# Minibinder mutations against molybdopterin-guanine dinucleotide biosynthesis protein B

Target, molybdopterin-guanine dinucleotide biosynthesis protein B from Alphaproteobacteria (possibly a single domain of it): MPLEDTKPQDTSSEQVKRQKVKRPHTNIFGITGTSGSGKTTLMTKLLPELKARGLSVSTVKLSHHDIYLDQPGKDSHNHRMAGAKEVMLASRSRWTLFHEHEPGGKSPDILTLTAQMKPVDLILVEGRRACPLGKLEVHRPGVSQELFCKEDSSIVAVASDGPIAGLGVPLIDLNDIAAIADFVIQRMGQAA

Starting binder, 64 residues: MTPEELERLFEALREETRRRLRDYLAKATDDDPVPPEARNGTDAEFEAIVRRYARVPFEAAVGR

The two are predicted to dock like this:
Amino acid sequence: MPLEDTKPQDTSSEQVKRQKVKRPHTNIFGITGTSGSGKTTLMTKLLPELKARGLSVSTVKLSHHDIYLDQPGKDSHNHRMAGAKEVMLASRSRWTLFHEHEPGGKSPDILTLTAQMKPVDLILVEGRRACPLGKLEVHRPGVSQELFCKEDSSIVAVASDGPIAGLGVPLIDLNDIAAIADFVIQRMGQAA
Amino acid sequence: MTPEELERLFEALREETRRRLRDYLAKATDDDPVPPEARNGTDAEFEAIVRRYARVPFEAAVGR
Repeated sequence: MPLEDTKPQDTSSEQVKRQKVKRPHTNIFGITGTSGSGKTTLMTKLLPELKARGLSVSTVKLSHHDIYLDQPGKDSHNHRMAGAKEVMLASRSRWTLFHEHEPGGKSPDILTLTAQMKPVDLILVEGRRACPLGKLEVHRPGVSQELFCKEDSSIVAVASDGPIAGLGVPLIDLNDIAAIADFVIQRMGQAA
Repeated sequence: MTPEELERLFEALREETRRRLRDYLAKATDDDPVPPEARNGTDAEFEAIVRRYARVPFEAAVGR
């Protein structure tokens, strides 16, 4: 209910009260680009940078291939093979939920996927096309086969290790992790 | 922000979101993480999806 967030601006001890408590919400931002463009390398450098800036960050990695992380011969795999719809494997330090889509099914909607995750400040979505929300394209002119941003208005910046002419969005140095983090945080801060 | 200003903001975000979704869907396949009714559904179903997706940037914009 966004209207309630505009009301608490009223009294003199209220200046403290007017400072809004950060509401639980999920910012979602994509990292897109062709295979071999450097998306995963950027992700592994960007995550610690964002964490150092005080953000809680989780990720979604989109794959075009079936992925089975449970191991044959183990209890969780045996439960799945016997027909369990979901299997929760839990220990003191962590848990993993194995969820099976219906056979022949389609990839779940990104908002459905992220709703399964605990709230954090930001979810980064890595994938060739990532998702239809705001995203940054990783492009390396000597390696990348395509440049998606001219046909995909959800791409709001390109991070590249070389020059690219004729962009209608900001170009950021792929190696300047601080600048990329600044950009991502600014997109969240426009919301704030 | 007044209720009228919030509605105008959400309307603007829906327009932007609709444009972004159409661009994305032009090359989308069953492997892409969007609801199937975004490609194959009624206009009402598509607009419901637009509203869901626009809520993400809207919540971010008003969360400060």

The site combined a largely nonpolar patch (target I110, L111, P132 and L133) with charged residues (target K106, D109, R129 and E151). The binder's first helix lay against target R129–P132 and E151–S154, the following loop ran along target K106–I110, and the third helix reached target I28 and the nonpolar patch.

All structures and outcomes described here were computed, and none was measured. Each trial mutated the best binder so far, called the reference, and was compared with it.

## 1. R64K

The binder's C-terminal R64 only grazed target G189. With lysine there, predicted affinity was lower, and the reference was retained. The variant could not be placed reliably on the target. Lysine keeps the charge but lacks arginine's broad guanidinium group, although so faint a contact does not explain the loss.

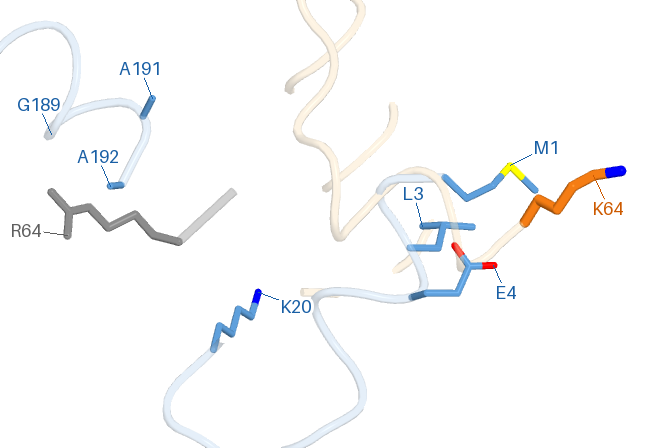
R64K near target K20, G189 and A191, with the old side chain in gray, the new one in orange and target residues in blue. These views use one predicted model apiece and draw its polar contacts as dashes; the text counts only contacts that most of the models share.

## 2. G63A

Binder G63, at the end of the third helix, had no persistent target contact. Alanine gave higher predicted affinity, and this variant became the reference. The added methyl group just reached target H25. Alanine also favors helices more than glycine does, so a steadier helix end may have mattered more than the contact.

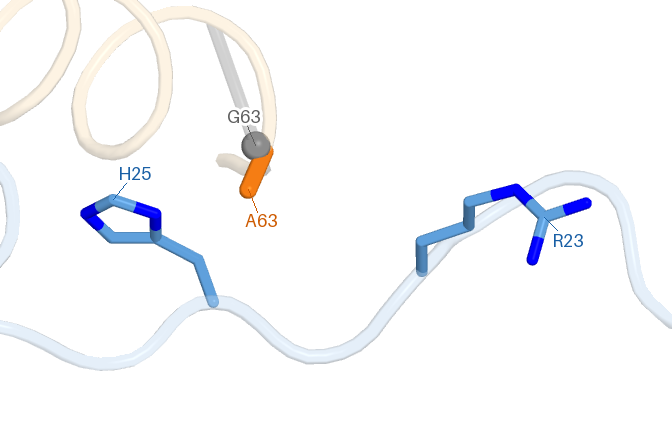
G63A with target R23 and H25.

## 3. L6R+R20F+K27R

All three positions lay in the binder's first helix. L6 made no lasting contact, R20 rested on target S154 close to the like-charged target R187, and K27 formed a salt bridge with target E151.

Predicted affinity rose, and all three mutations were carried forward. F20 spread across target P132, L133, G134, S153, S154 and V156, while binder R6 stayed out of the interface. R27 kept the salt bridge but sat near the positive target R129. Elsewhere, binder E16 paired with target R187 and binder V56 met target L133, while binder Y24 lost its hydrogen bond to the backbone of target A130. Replacing a repelled charge with a well-packed ring at position 20 was the likeliest benefit, though it was not isolated.

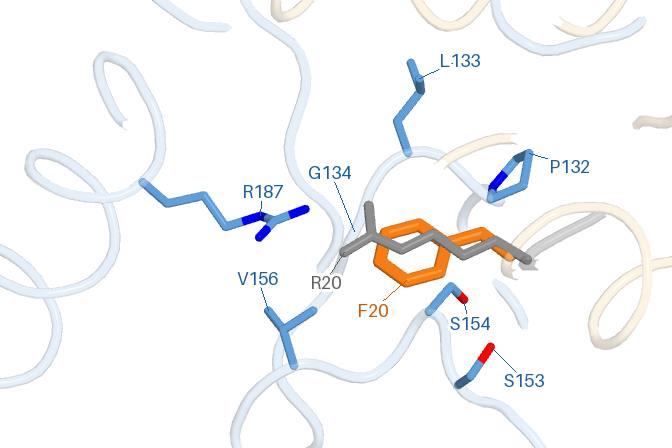
R20F with target P132–G134, S153, S154, V156 and R187.

## 4. F20L+R51M+E59S

Binder F20 covered the surface around target L133 and S154. In the third helix, R51 had no regular target partner and E59 brushed target H25. The combination made predicted affinity much lower and was discarded. No dependable binding mode emerged. Leucine may have filled the space less well than a flat ring, but the two charges removed from the third helix could also have been responsible.

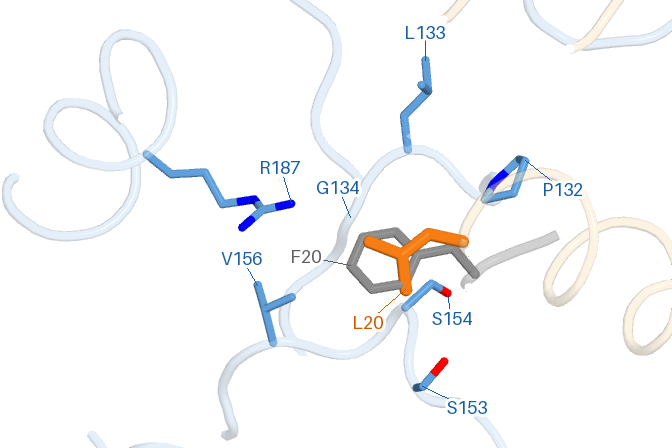
F20L with target P132–G134, S153, S154 and V156.

## 5. E59R

This mutation reversed the charge of binder E59, whose only contact was a marginal one with target H25. Predicted affinity fell sharply, so the reference stood. The variant's position on the target was uncertain, and the old contact offers little explanation. The glutamate may have contributed through longer-range electrostatics or by stabilizing the binder itself.

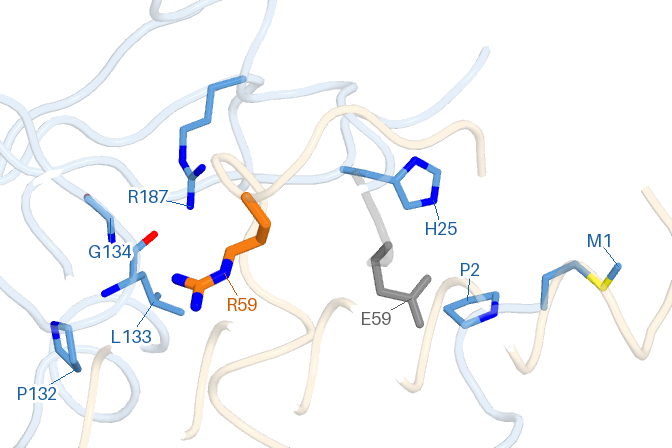
E59R with nearby target residues, including H25, L133 and R187.

## 6. R6E+L21M

In the binder's first helix, R6 made no stable target contact and L21 lay against target P132. The pair was rejected, with far lower predicted affinity. No reliable complex was obtained. Flexible methionine might have fitted the proline ring less snugly than leucine, or the charge reversal might have disturbed the helix.

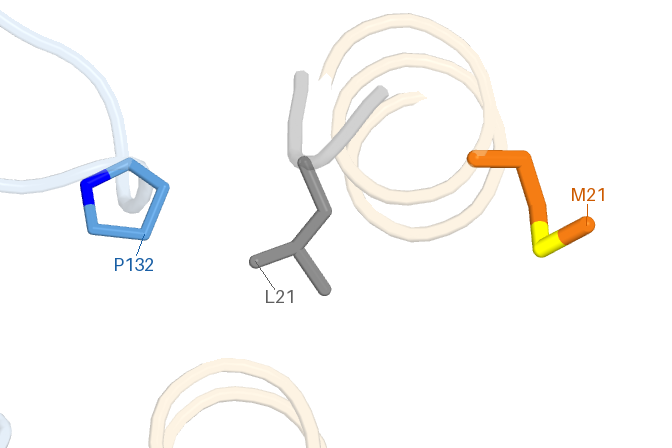
L21M with target P132.

## 7. F10Y+R27P+R64L

Binder F10 lay outside the interface, R27 formed a salt bridge with target E151, and R64 lightly touched target I185, M188 and G189. A large drop in predicted affinity left the reference in place. The new contacts could not be assigned. Proline was a plausible cause, because it removes the charge needed for the salt bridge and lacks the backbone NH used in a helix, but the other mutations may have contributed.

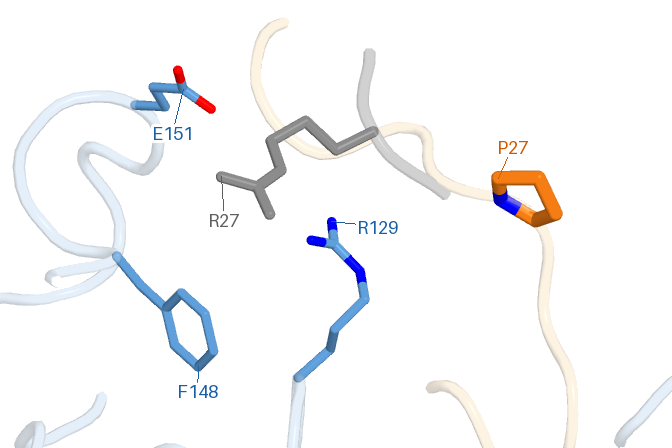
R27P with target R129, F148 and E151.

## 8. D32A+Y53F+A60S

Binder D32, in the loop, formed a salt bridge with target R129. In the third helix, Y53 hydrogen-bonded to target D109 and lay on the nonpolar patch, while A60 contacted target N27. Predicted affinity was much lower, and the mutations were dropped. The variant had no well-defined placement. Losing the D32 carboxylate and Y53 hydroxyl together probably removed polar links that helped orient the binder, though neither loss was tested alone.

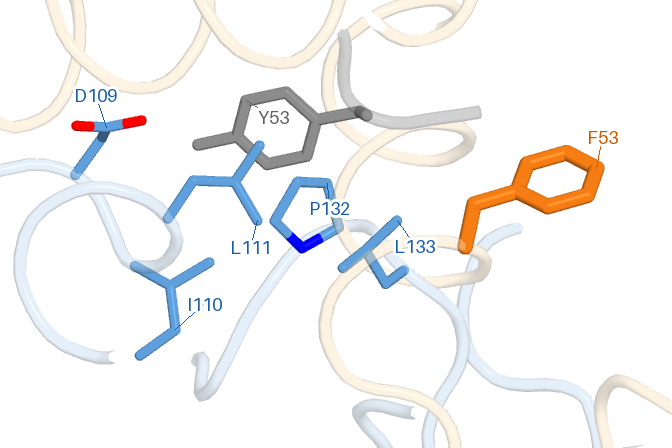
Y53F with target D109, I110, L111, P132 and L133.

## 9. L21F+R55Q+V56I

Binder L21 touched target P132, R55 had no consistent partner, and V56 nestled against target N27, I28 and L133. This set gave markedly lower predicted affinity and was not kept. Its binding mode was unresolved. Positions 21 and 56 both stayed hydrophobic but grew larger, so crowding is one possible reason. An effect of losing the R55 charge cannot be excluded.

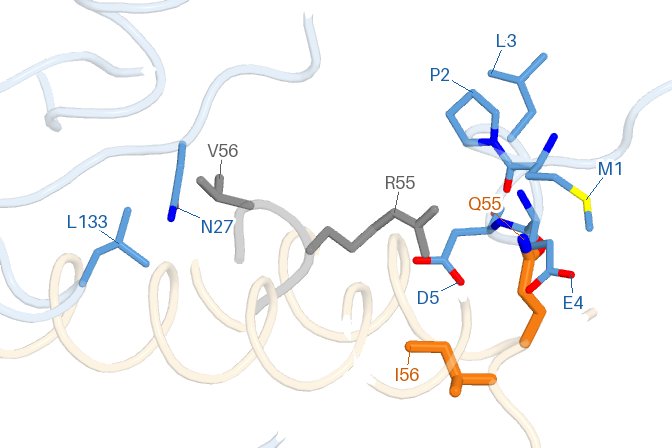
V56I and R55Q with target M1–D5, N27 and L133.

## 10. R27K+P36Q

Binder R27 paired with target E151 but lay near the like-charged target R129. P36, in the second helix, had no sustained contact in the reference.

Predicted affinity was higher, and the variant became the reference. K27 kept the salt bridge without the close approach of like charges, and Q36 lay against target K106. Binder Y24 regained its hydrogen bond to target A130, F20 lost contact with target P132, and V56 shifted from target L133 to L111. Reduced repulsion, the glutamine contact or both may have helped.

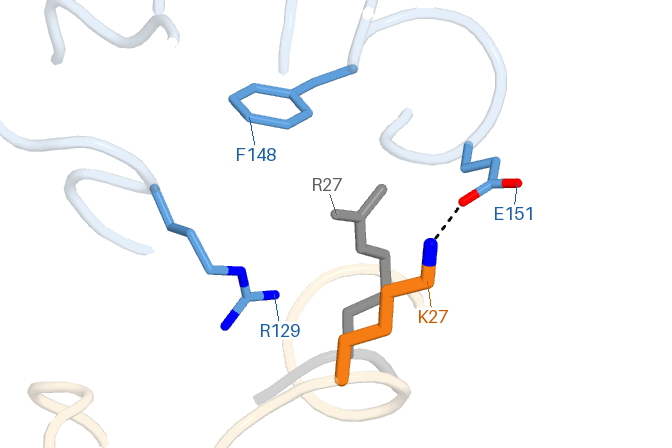
R27K with target R129, F148 and E151.

## 11. F20R+Q36P+E59L

Binder F20 rested on target L133, G134, S153 and S154, Q36 touched target K106, and E59 skimmed target H25. Restoring the starting residues at 20 and 36 while placing leucine at 59 lowered predicted affinity greatly, and the reference was unchanged. The resulting contacts were uncertain. Arginine may have brought back the repulsion from target R187. However, the starting binder had accommodated both R20 and P36, which also cast suspicion on the loss of E59.

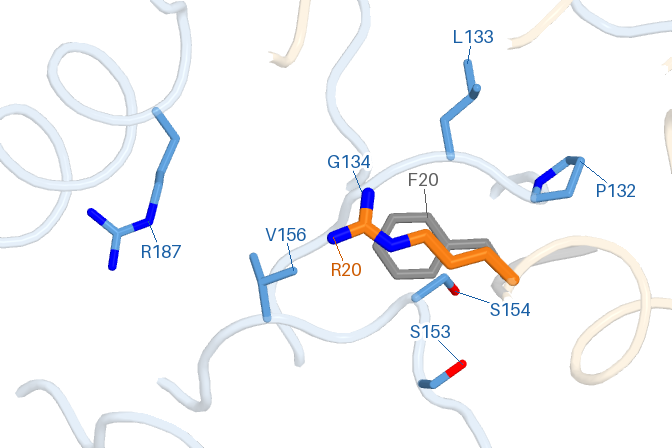
F20R with target P132–G134, S153, S154 and R187.

## 12. Y24D+V56D

Binder Y24 lay across target R129, C131 and P132, with hydrogen bonds to target R129 and A130. V56 contacted target N27, I28 and L111. The double aspartate variant had far lower predicted affinity and was set aside. It adopted no convincing position on the target. Short, charged side chains probably could not replace the ring and the valine, since shedding water is costly for a carboxylate facing nonpolar groups.

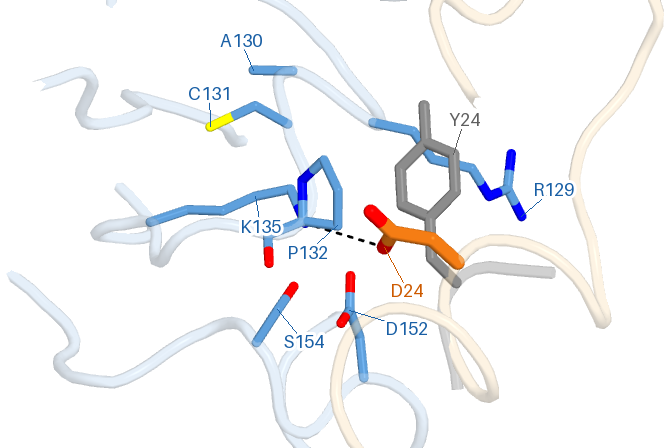
Y24D with target R129–P132, K135, D152 and S154.

## 13. I49V

Binder I49, in the third helix, had no steady contact with the target. Shortening it by one carbon raised predicted affinity, and the mutation was adopted. V49 also stayed off the target. Binder K27 gained contact with target R129, whereas Y24 lost its hydrogen bonds to target R129 and A130, and D30 no longer packed closely against target K106. These shifts do not account for the gain, which may have arisen from packing within the binder.

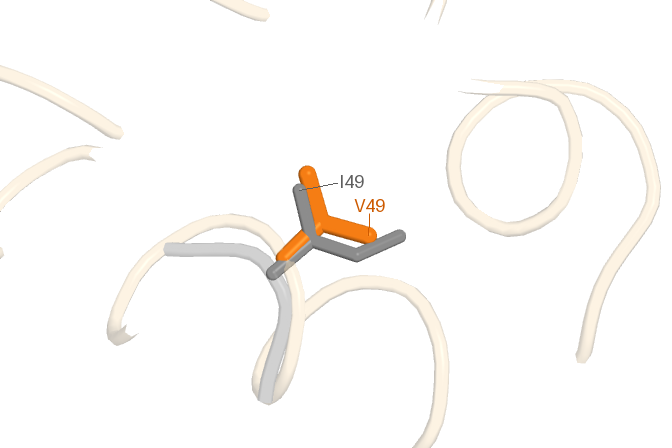
I49V, with no target residue close enough to be drawn.

## 14. V34L+Y53K+V56T

Binder V34, in the loop, made glancing contact with target S107 and D109. Y53 joined target D109 to the nonpolar patch, and V56 lay on target N27, I28 and L111. Predicted affinity dropped steeply, and the reference was kept. No trustworthy interface was obtained. Lysine could in principle pair with target D109, but it lacks a ring to cover the patch, and threonine brings a hydroxyl to a largely nonpolar contact. Either change, or the larger residue at 34, could have interfered.

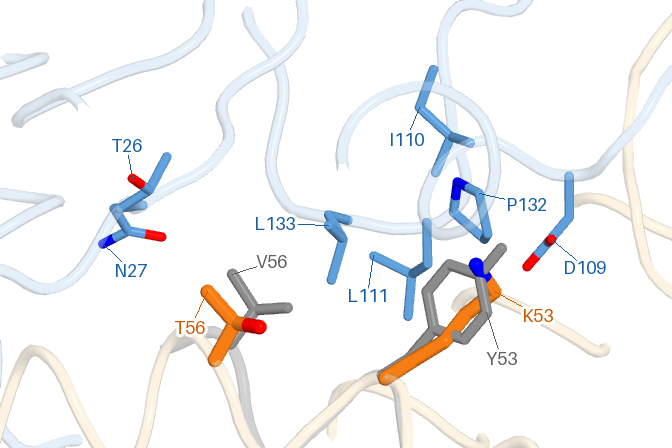
Y53K and V56T with target N27, D109–L111, P132 and L133.

## 15. L13N+P33R+E59N

Binder L13 had no stable target contact, P33 in the loop sat against target L62 and D109, and E59 barely reached target H25. With much lower predicted affinity, this variant was not adopted. Its placement was unreliable. Arginine may have loosened a loop shaped by proline, and asparagine at 13 may have weakened the first helix. The variant also lacked E59, confounding both explanations.

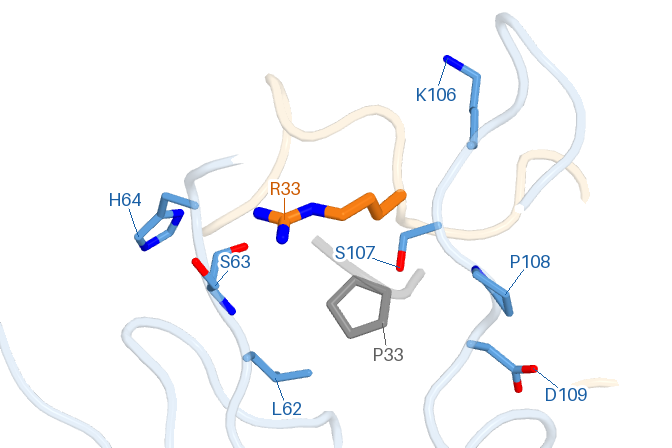
P33R with target L62–H64 and K106–D109.

## Final design and target preferences

The best design came from trial 13 and carried L6R+R20F+P36Q+I49V+G63A. Its predicted affinity was much higher than that of the starting binder, and its interface was modelled with confidence.

Final binder: MTPEERERLFEALREETRRFLRDYLAKATDDDPVPQEARNGTDAEFEAVVRRYARVPFEAAVAR

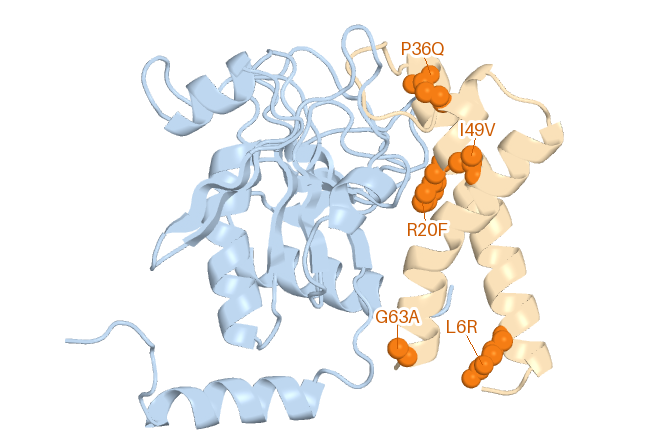
The final complex, with the target in pale blue, the binder in pale orange and side chains that differ from the start as orange spheres.

The predictions favored aromatic side chains around target P132 and L133: binder F20 toward target S154, Y24 over target R129–P132, and Y53 on the nonpolar patch with a hydrogen bond to target D109. Compact nonpolar residues completed the fit, with binder L21 on target P132, P33 on target L62, V56 on target I28 and L111, and A63 on target H25. Of these, only A63 was tested alone.

Around this center, the favored design matched charges: binder E16 to target R187, K27 to target E151, D30 to target K106, and R52 to target D109. Binder D23 hydrogen-bonded to target S153, and Q36 lay against target K106. Single mutations also supported V49, E59 and R64 in the binder, despite little or no target contact.

The predictions argued against arginine at binder position 59 and lysine at 64. More tentatively, because the evidence came from combined mutations, they disfavored positive charge at 20, proline at 27, replacing L21 or P33, removing the rings at 24 and 53 or the Y53 hydroxyl, and larger or polar residues at 56.